# Substitutions in a minibinder against a bacterial response regulator

The target was a bacterial response regulator, possibly a single domain of the full protein.

Target sequence: MADKKILVVDDEVHIRMLYQEELETEGYTVALSDGREPILDVIDREKPLAVVLDIKLGTDLSGLDLLQQIRTREKTLPVILSTAYDSFQHDLKSIAADFYVVKSVDLSELKTKVALAVERAKAFVA

Starting minibinder (72 residues): SLEAEFRSLPEREQRATRRFTAFAQRVYRSYLETDGLSRAEAQAAIRKFLNKLFASDPPGIKRYILSRVFNQ

The two are predicted to dock like this:
């Protein structure tokens, strides 16, 4: 179970619930954050294998800011950026992420990228 | 039509849309029954949720989902 824990960071409660429901169906354990708690504290508590991170969090800090904070300490923790807008894929700050997903009602791309992230994380620790 | 447009999608996308619609219907019901929102307030909340989730999906799919959610 801990080997398949995914942290979902999104300020919209129903997006967090949707992602949790869909990822749990795939066999993951899901931890949730609305982006207001310091991200490194959440990572220390939850110890996720990968992070799904919304870019627009509705706070003073964006998901790209949180990604930079993650990368000051976590060099190999897989991060999937999740965005409603395709244009963020070309932002230079996003290059520190491992994968990108444009939000959709079809969550197959999200599920694929999470599976790839988990495989990358397991390869690192093996 | 919205129904015809939905039916023209690949089967995988039809399934995904139906799964999402079922989820959105549960959210709408919760807004009405648990949160005590008026119908107008609940519909506005659902539109905001969908717009946050996907801005780039075809407009017909959003309208199809909203039709199915609000007319249940």
């Amino acid at each position: 179970m801990a080997d398949k824990k995914i942290l979902v960071v999104d300020d919209e409660v129903h997006i967090r619930m949707l992602y949790q429901e869909e990822l749990e169906t795939e066999g993951y354990t899901v931890a949730l954050s609305d982006g207001r708690e310091p991200i490194l504290d959440v990572i220390d508590r939850e110890k996720p294998l990968a992070v799904v991170l919304d870019i627009k969090l509705g706070t003073d800090l964006s998901g790209l800011d949180l990604l930079q904070q993650i990368r000051t300490r976590e060099k190999t923790l897989p991060v999937i950026l999740s965005t409603a807008y395709d244009s963020f894929q070309h932002d230079l700050k996003s290059i520190a992420a491992d994968f990108y997903v444009v939000k959709s009602v079809d969550l197959s791309e999200l599920k694929t990228k999470v599976a790839l992230a988990v495989e990358r994380a397991k390869a690192f620790v093996a | 039509s919205l129904e015809a447009e939905f039916r023209s999608l690949p089967e995988r996308e039809q399934r995904a849309t139906r799964r999402f619609t079922a989820f959105a219907q549960r959210v709408y019901r919760s807004y009405l029954e648990t949160d005590g929102l008026s119908r107008a307030e609940a519909q506005a909340a659902i539109r905001k949720f969908l717009n946050k989730l996907f801005a780039s999906d075809p407009p017909g799919i959003k309208r199809y989902i909203l039709s199915r959610v609000f007319n249940q």

The site comprised a target helix bearing H14, I15, M17, L18, E21 and E22, together with loops around Y85 and K103 to D106. The binder faced it mainly with helices 2 and 3 and the following loop. All structures and binding effects were computed rather than measured, and may be mistaken.

Each variant was compared with the parent sequence, the best design at that point. Residues belong to the binder unless assigned to the target.

## 1. A16R

A16R was expected to weaken binding greatly. In helix 2, A16 had rested against target D106; with arginine, no reliable complex was obtained. Despite its complementary charge, arginine was probably too large.

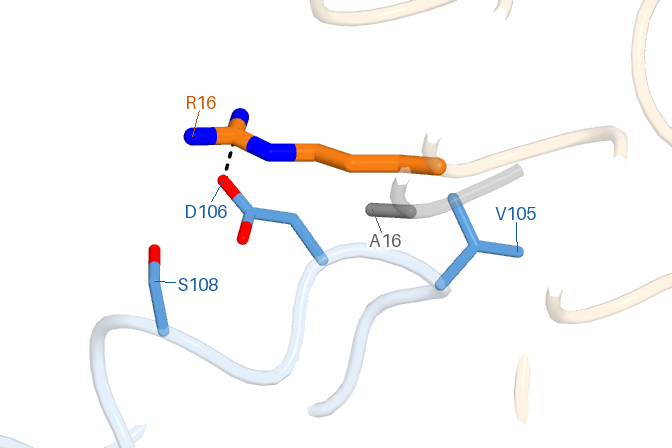
A16R, with the old side chain in gray, the new in orange and target V105, D106 and S108 in blue. Throughout, dashed lines are the polar contacts of just the one model drawn; a bond that most other predictions lack is treated as absent in the text.

## 2. K52N+I61Y

The K52N+I61Y variant underperformed the parent sequence in predicted binding. In helix 3, K52 had formed salt bridges with target D10, D11 and D54, whereas N52 only hydrogen-bonded to target E12. In helix 4, Y61 reached target V105, where isoleucine had made no lasting contact. Losing the charge pairing may have outweighed this gain.

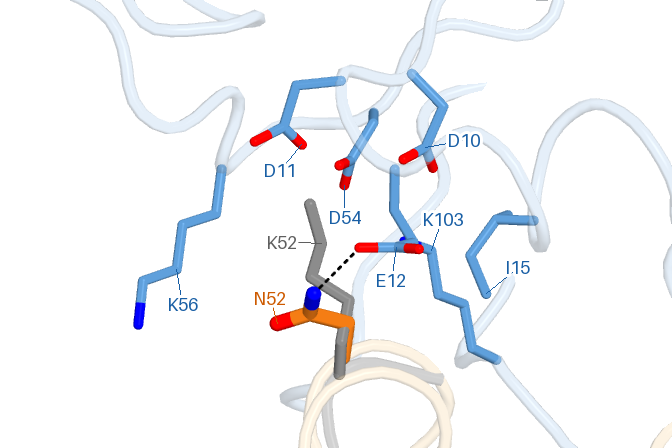
K52N near target D10, D11, E12 and D54.

## 3. F23W+R26E

According to the structural model, F23W+R26E sharply decreased binding. In helix 2, F23 had covered target M17 and L18, and R26 had paired with target E21. The variant could not be placed reliably, possibly through crowding by tryptophan or repulsion between the glutamates.

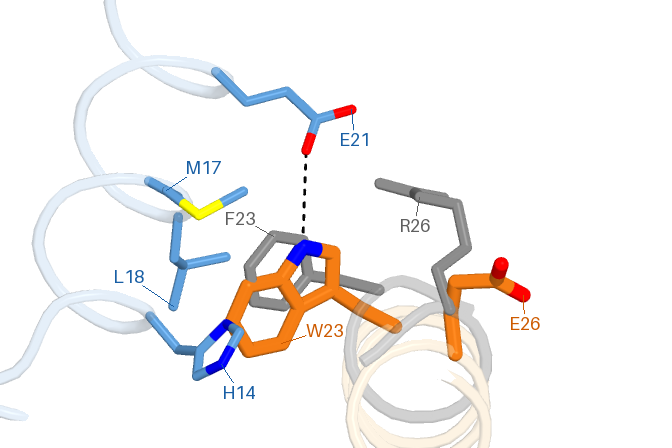
F23W+R26E beside target M17, L18 and E21.

## 4. V27N+S56M

In the V27N+S56M variant, predicted recognition of the target was poorer. Position 27 in helix 2 still met target H14, but with a polar side chain. Loop residue S56 had grazed target A84, V102 and K103, whereas M56 lay against target Y85. Either burial of the amide or extra bulk in the loop could have been costly.

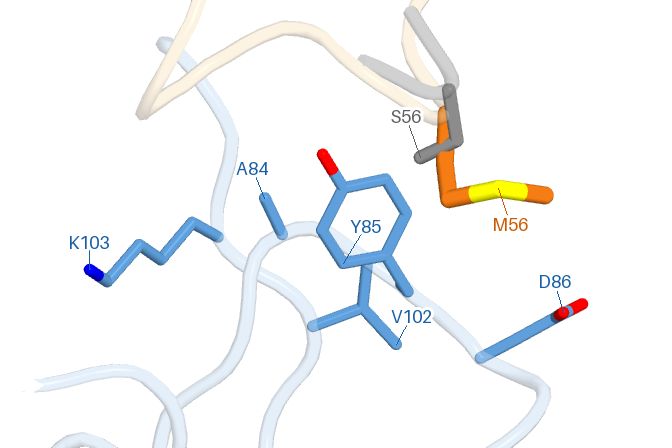
S56M near target A84, Y85, V102 and K103.

## 5. A16H+I65W

When A16H+I65W was introduced, the predicted complex was much weaker. A16 had adjoined target D106, and I65 in helix 4 had touched target V105. No dependable arrangement emerged, suggesting that this target loop could not accommodate one or both larger rings.

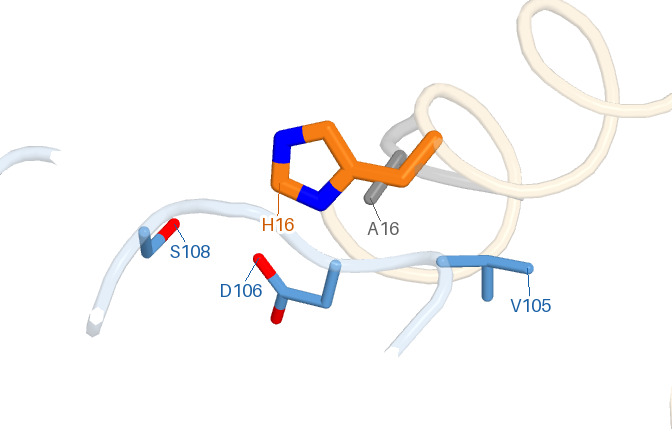
A16H beside target V105, D106 and S108.

## 6. L53Y+F54L

L53Y+F54L was expected to strengthen binding, and the variant became the parent sequence. In helix 3, Y53 kept leucine's contacts with target I15 and K103, added target L18 and S104, and hydrogen-bonded to the latter's backbone. In the loop, L54 retained target V105 and also reached target S104. Fuller packing plausibly offset losses elsewhere, including the salt bridge from K52 to target D10, although neither substitution was tested alone.

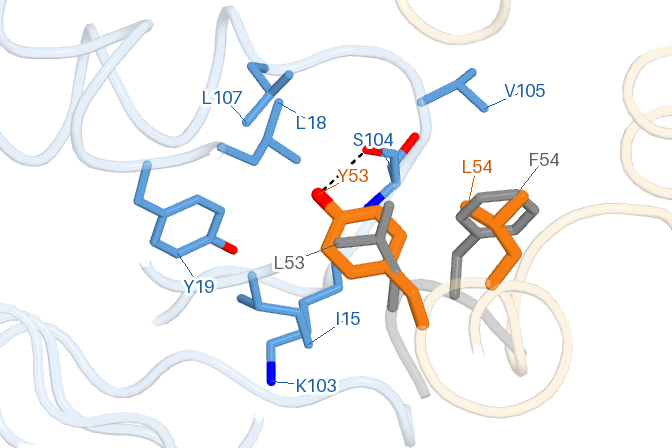
L53Y+F54L among target I15, L18, K103, S104 and V105.

## 7. F20Y+Y53M

Predicted binding of the F20Y+Y53M variant fell below that of the parent sequence. In helix 2, Y20 contacted target L18 and V105, as phenylalanine had. M53 gained target Y19 but lost target S104, including the hydrogen bond. A hydroxyl at the nonpolar contact of position 20 may have been unfavorable, but the effects were not separated.

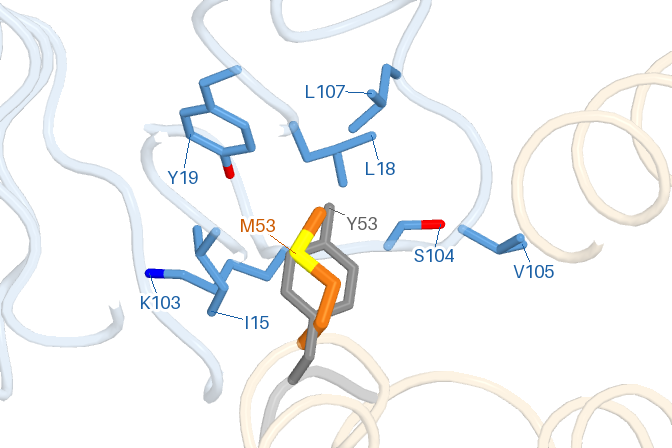
Y53M among target I15, L18, Y19, K103 and S104.

## 8. F20L+K52H

In the structural model, F20L+K52H increased binding, and both substitutions were carried forward. L20 preserved the contacts with target L18 and V105. H52 gave up lysine's salt bridge to target D11 and only brushed the surface. Elsewhere, hydrogen bonds formed from Y31 to target H14 and from D57 to the backbone of target V105, so the binder may have settled into a better fit.

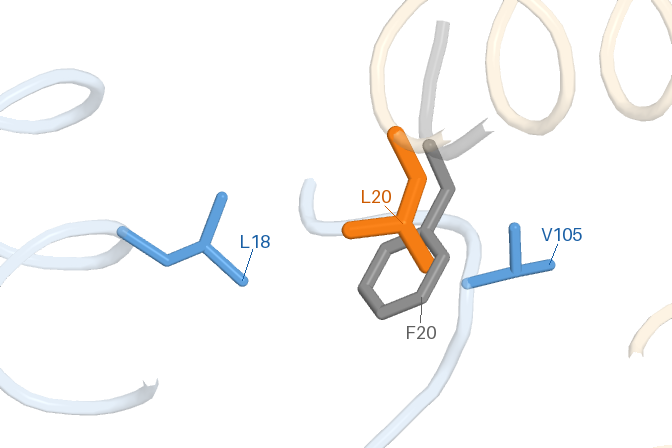
F20L beside target L18 and V105.

## 9. F49I

In the F49I variant, computed recognition of the target was poorer. F49 in helix 3 had spanned target H14 and I15, whereas isoleucine reached only the histidine. The aromatic ring apparently covered this part of the helix better than a shorter, branched side chain.

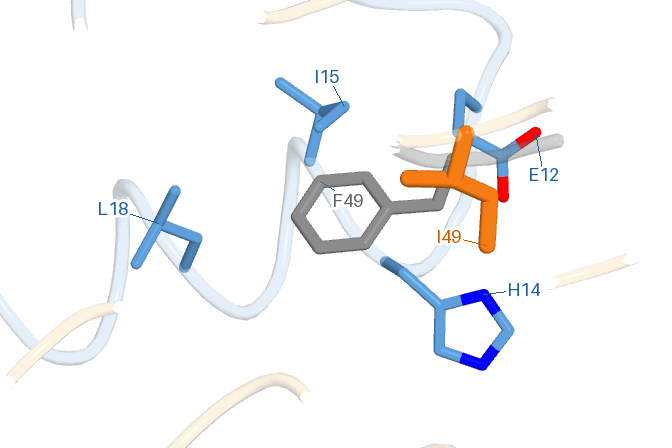
F49I beside target H14 and I15.

## 10. F49I+S56T

With F49I+S56T introduced, the modelled complex was far weaker. I49 again lost target I15. S56 had hydrogen-bonded to the backbone of target A84; T56 instead bonded to that of target K103 and touched target V102, while A55 lost target Y85. The drop exceeded that for F49I alone, suggesting that threonine shifted the loop unfavorably.

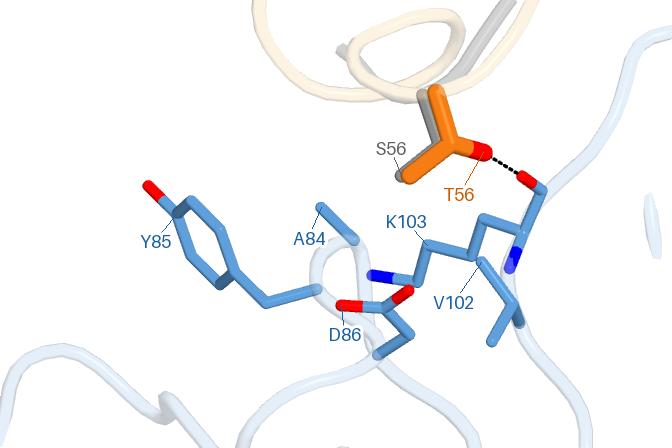
S56T near target A84, Y85, V102 and K103.

## 11. L20Y+Y53W

L20Y+Y53W was predicted to weaken binding severely. Y20 kept target V105 but lost target L18, and W53 lost both packing and hydrogen bonding with target S104. The hydrogen bonds from Y31 and D57 also disappeared, as though the larger rings had displaced the binder.

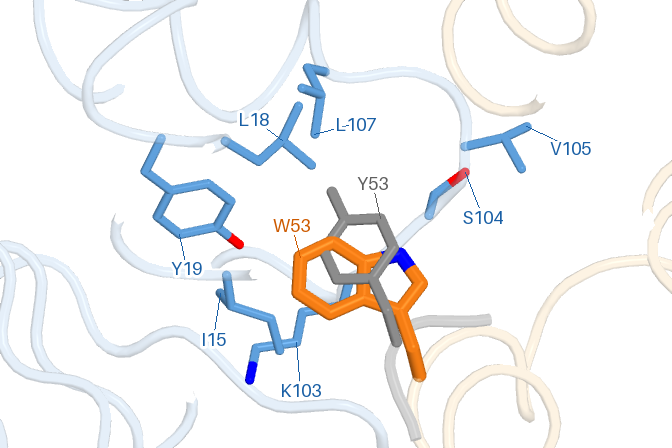
Y53W among target I15, L18, Y19, K103 and S104.

## 12. A16T+F49I

The A16T+F49I variant trailed the parent sequence by a wide margin in predicted binding. A16 had fitted against target V105 and D106, and F49 against target H14 and I15, but the variant had no well-defined placement. Because F49I alone had been less damaging, even threonine was probably too bulky at position 16.

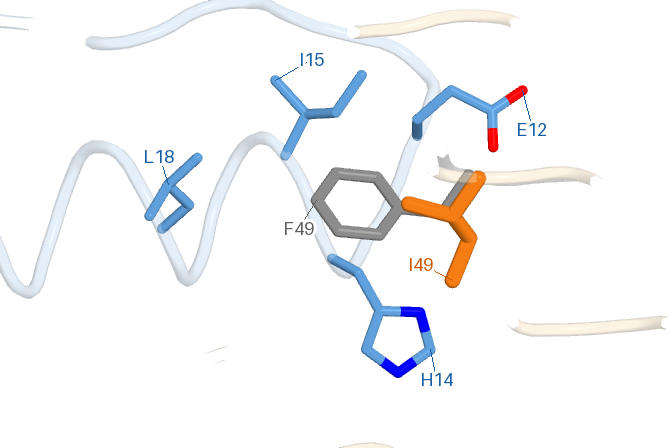
F49I near target H14, I15 and L18.

## 13. Y31L

According to the model, Y31L increased binding, and it entered the parent sequence. In helix 2, L31 stayed against target H14 without tyrosine's hydrogen bond. V27 regained target H14, F49 reached target L18, and L54 met target S104. The smaller side chain may have allowed closer packing across the interface.

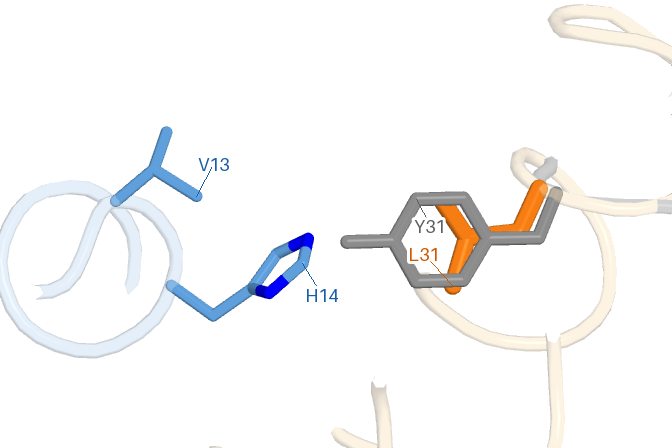
Y31L beside target V13 and H14.

## 14. F23H+L54H

In the F23H+L54H variant, predicted recognition was far poorer. F23 had lain across target M17, L18 and E21, and L54 against target S104 and V105. No credible complex remained, probably because polar histidine suited one or both of these largely hydrophobic contacts poorly.

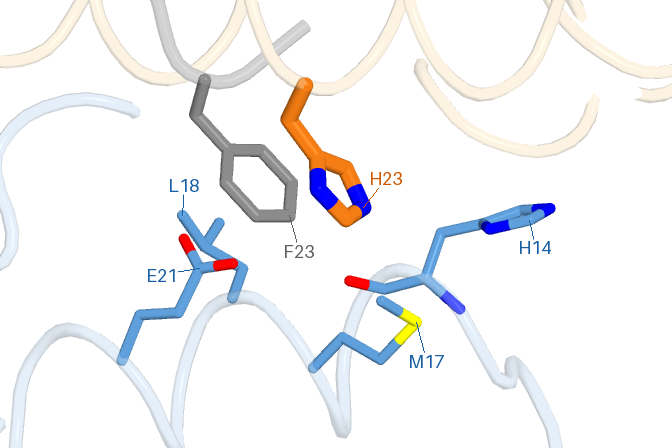
F23H beside target M17, L18 and E21.

## 15. T17V+Y53L

When T17V+Y53L was introduced, the predicted complex was about as tight as before, and the parent sequence was kept. In helix 2, V17 made fuller contact with target V105 than threonine had. L53 retained target L18 but lost target I15, Y19, K103 and S104. The contacts did not explain the unchanged result.

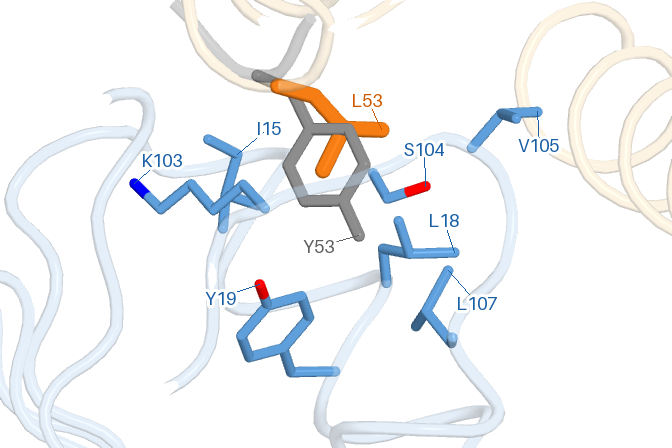
Y53L among target I15, L18, Y19, K103 and S104.

## 16. Y53L

Y53L alone was expected to leave binding essentially unchanged, and it was not adopted. L53 again contacted only target L18, with no hydrogen bond to target S104. Tyrosine's additional contacts therefore seemed dispensable in this background, and T17V appeared to have contributed little in variant 15.

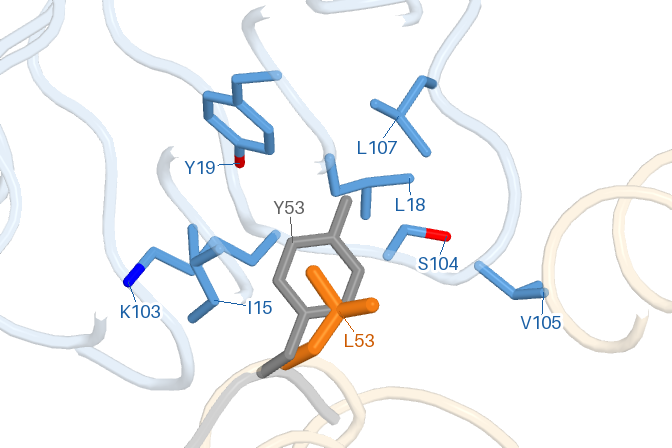
Y53L near target L18, K103 and S104.

## Final design and preferences of the target

The best design was variant 13, carrying F20L+Y31L+K52H+L53Y+F54L. Its modelled interface was well defined, and its predicted binding was far better than that of the starting design.

Final sequence: SLEAEFRSLPEREQRATRRLTAFAQRVYRSLLETDGLSRAEAQAAIRKFLNHYLASDPPGIKRYILSRVFNQ

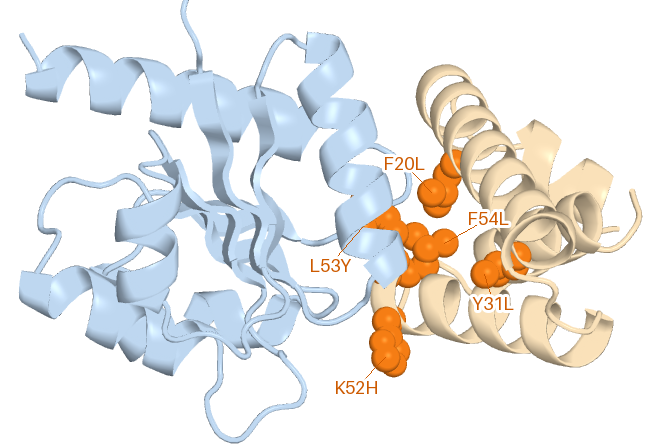
The final complex, with the target in pale blue, the binder in pale orange and side chains that differ from the start as orange spheres.

The predictions favored a largely hydrophobic binder face. F23 and F49 covered the target helix around L18, V27 and L31 met target H14, and L20 and L54 met target V105. Leucine was preferred to tyrosine at position 31, and phenylalanine to isoleucine at 49, while position 53 accepted tyrosine or leucine. Small residues appeared to suit the target loops, with A16 beside target D106 and S56 bonded to the backbone of target A84. R12, R19 and R26 paired with target D106, E22 and E21, respectively, although their individual contributions were not tested.

The predictions argued most clearly against enlarging A16 or S56 and shortening F49. On the weaker evidence of paired substitutions, they also disfavored tyrosine at 20, tryptophan at 23, 53 or 65, an acidic residue at 26, and polar side chains at 23, 27 or 54.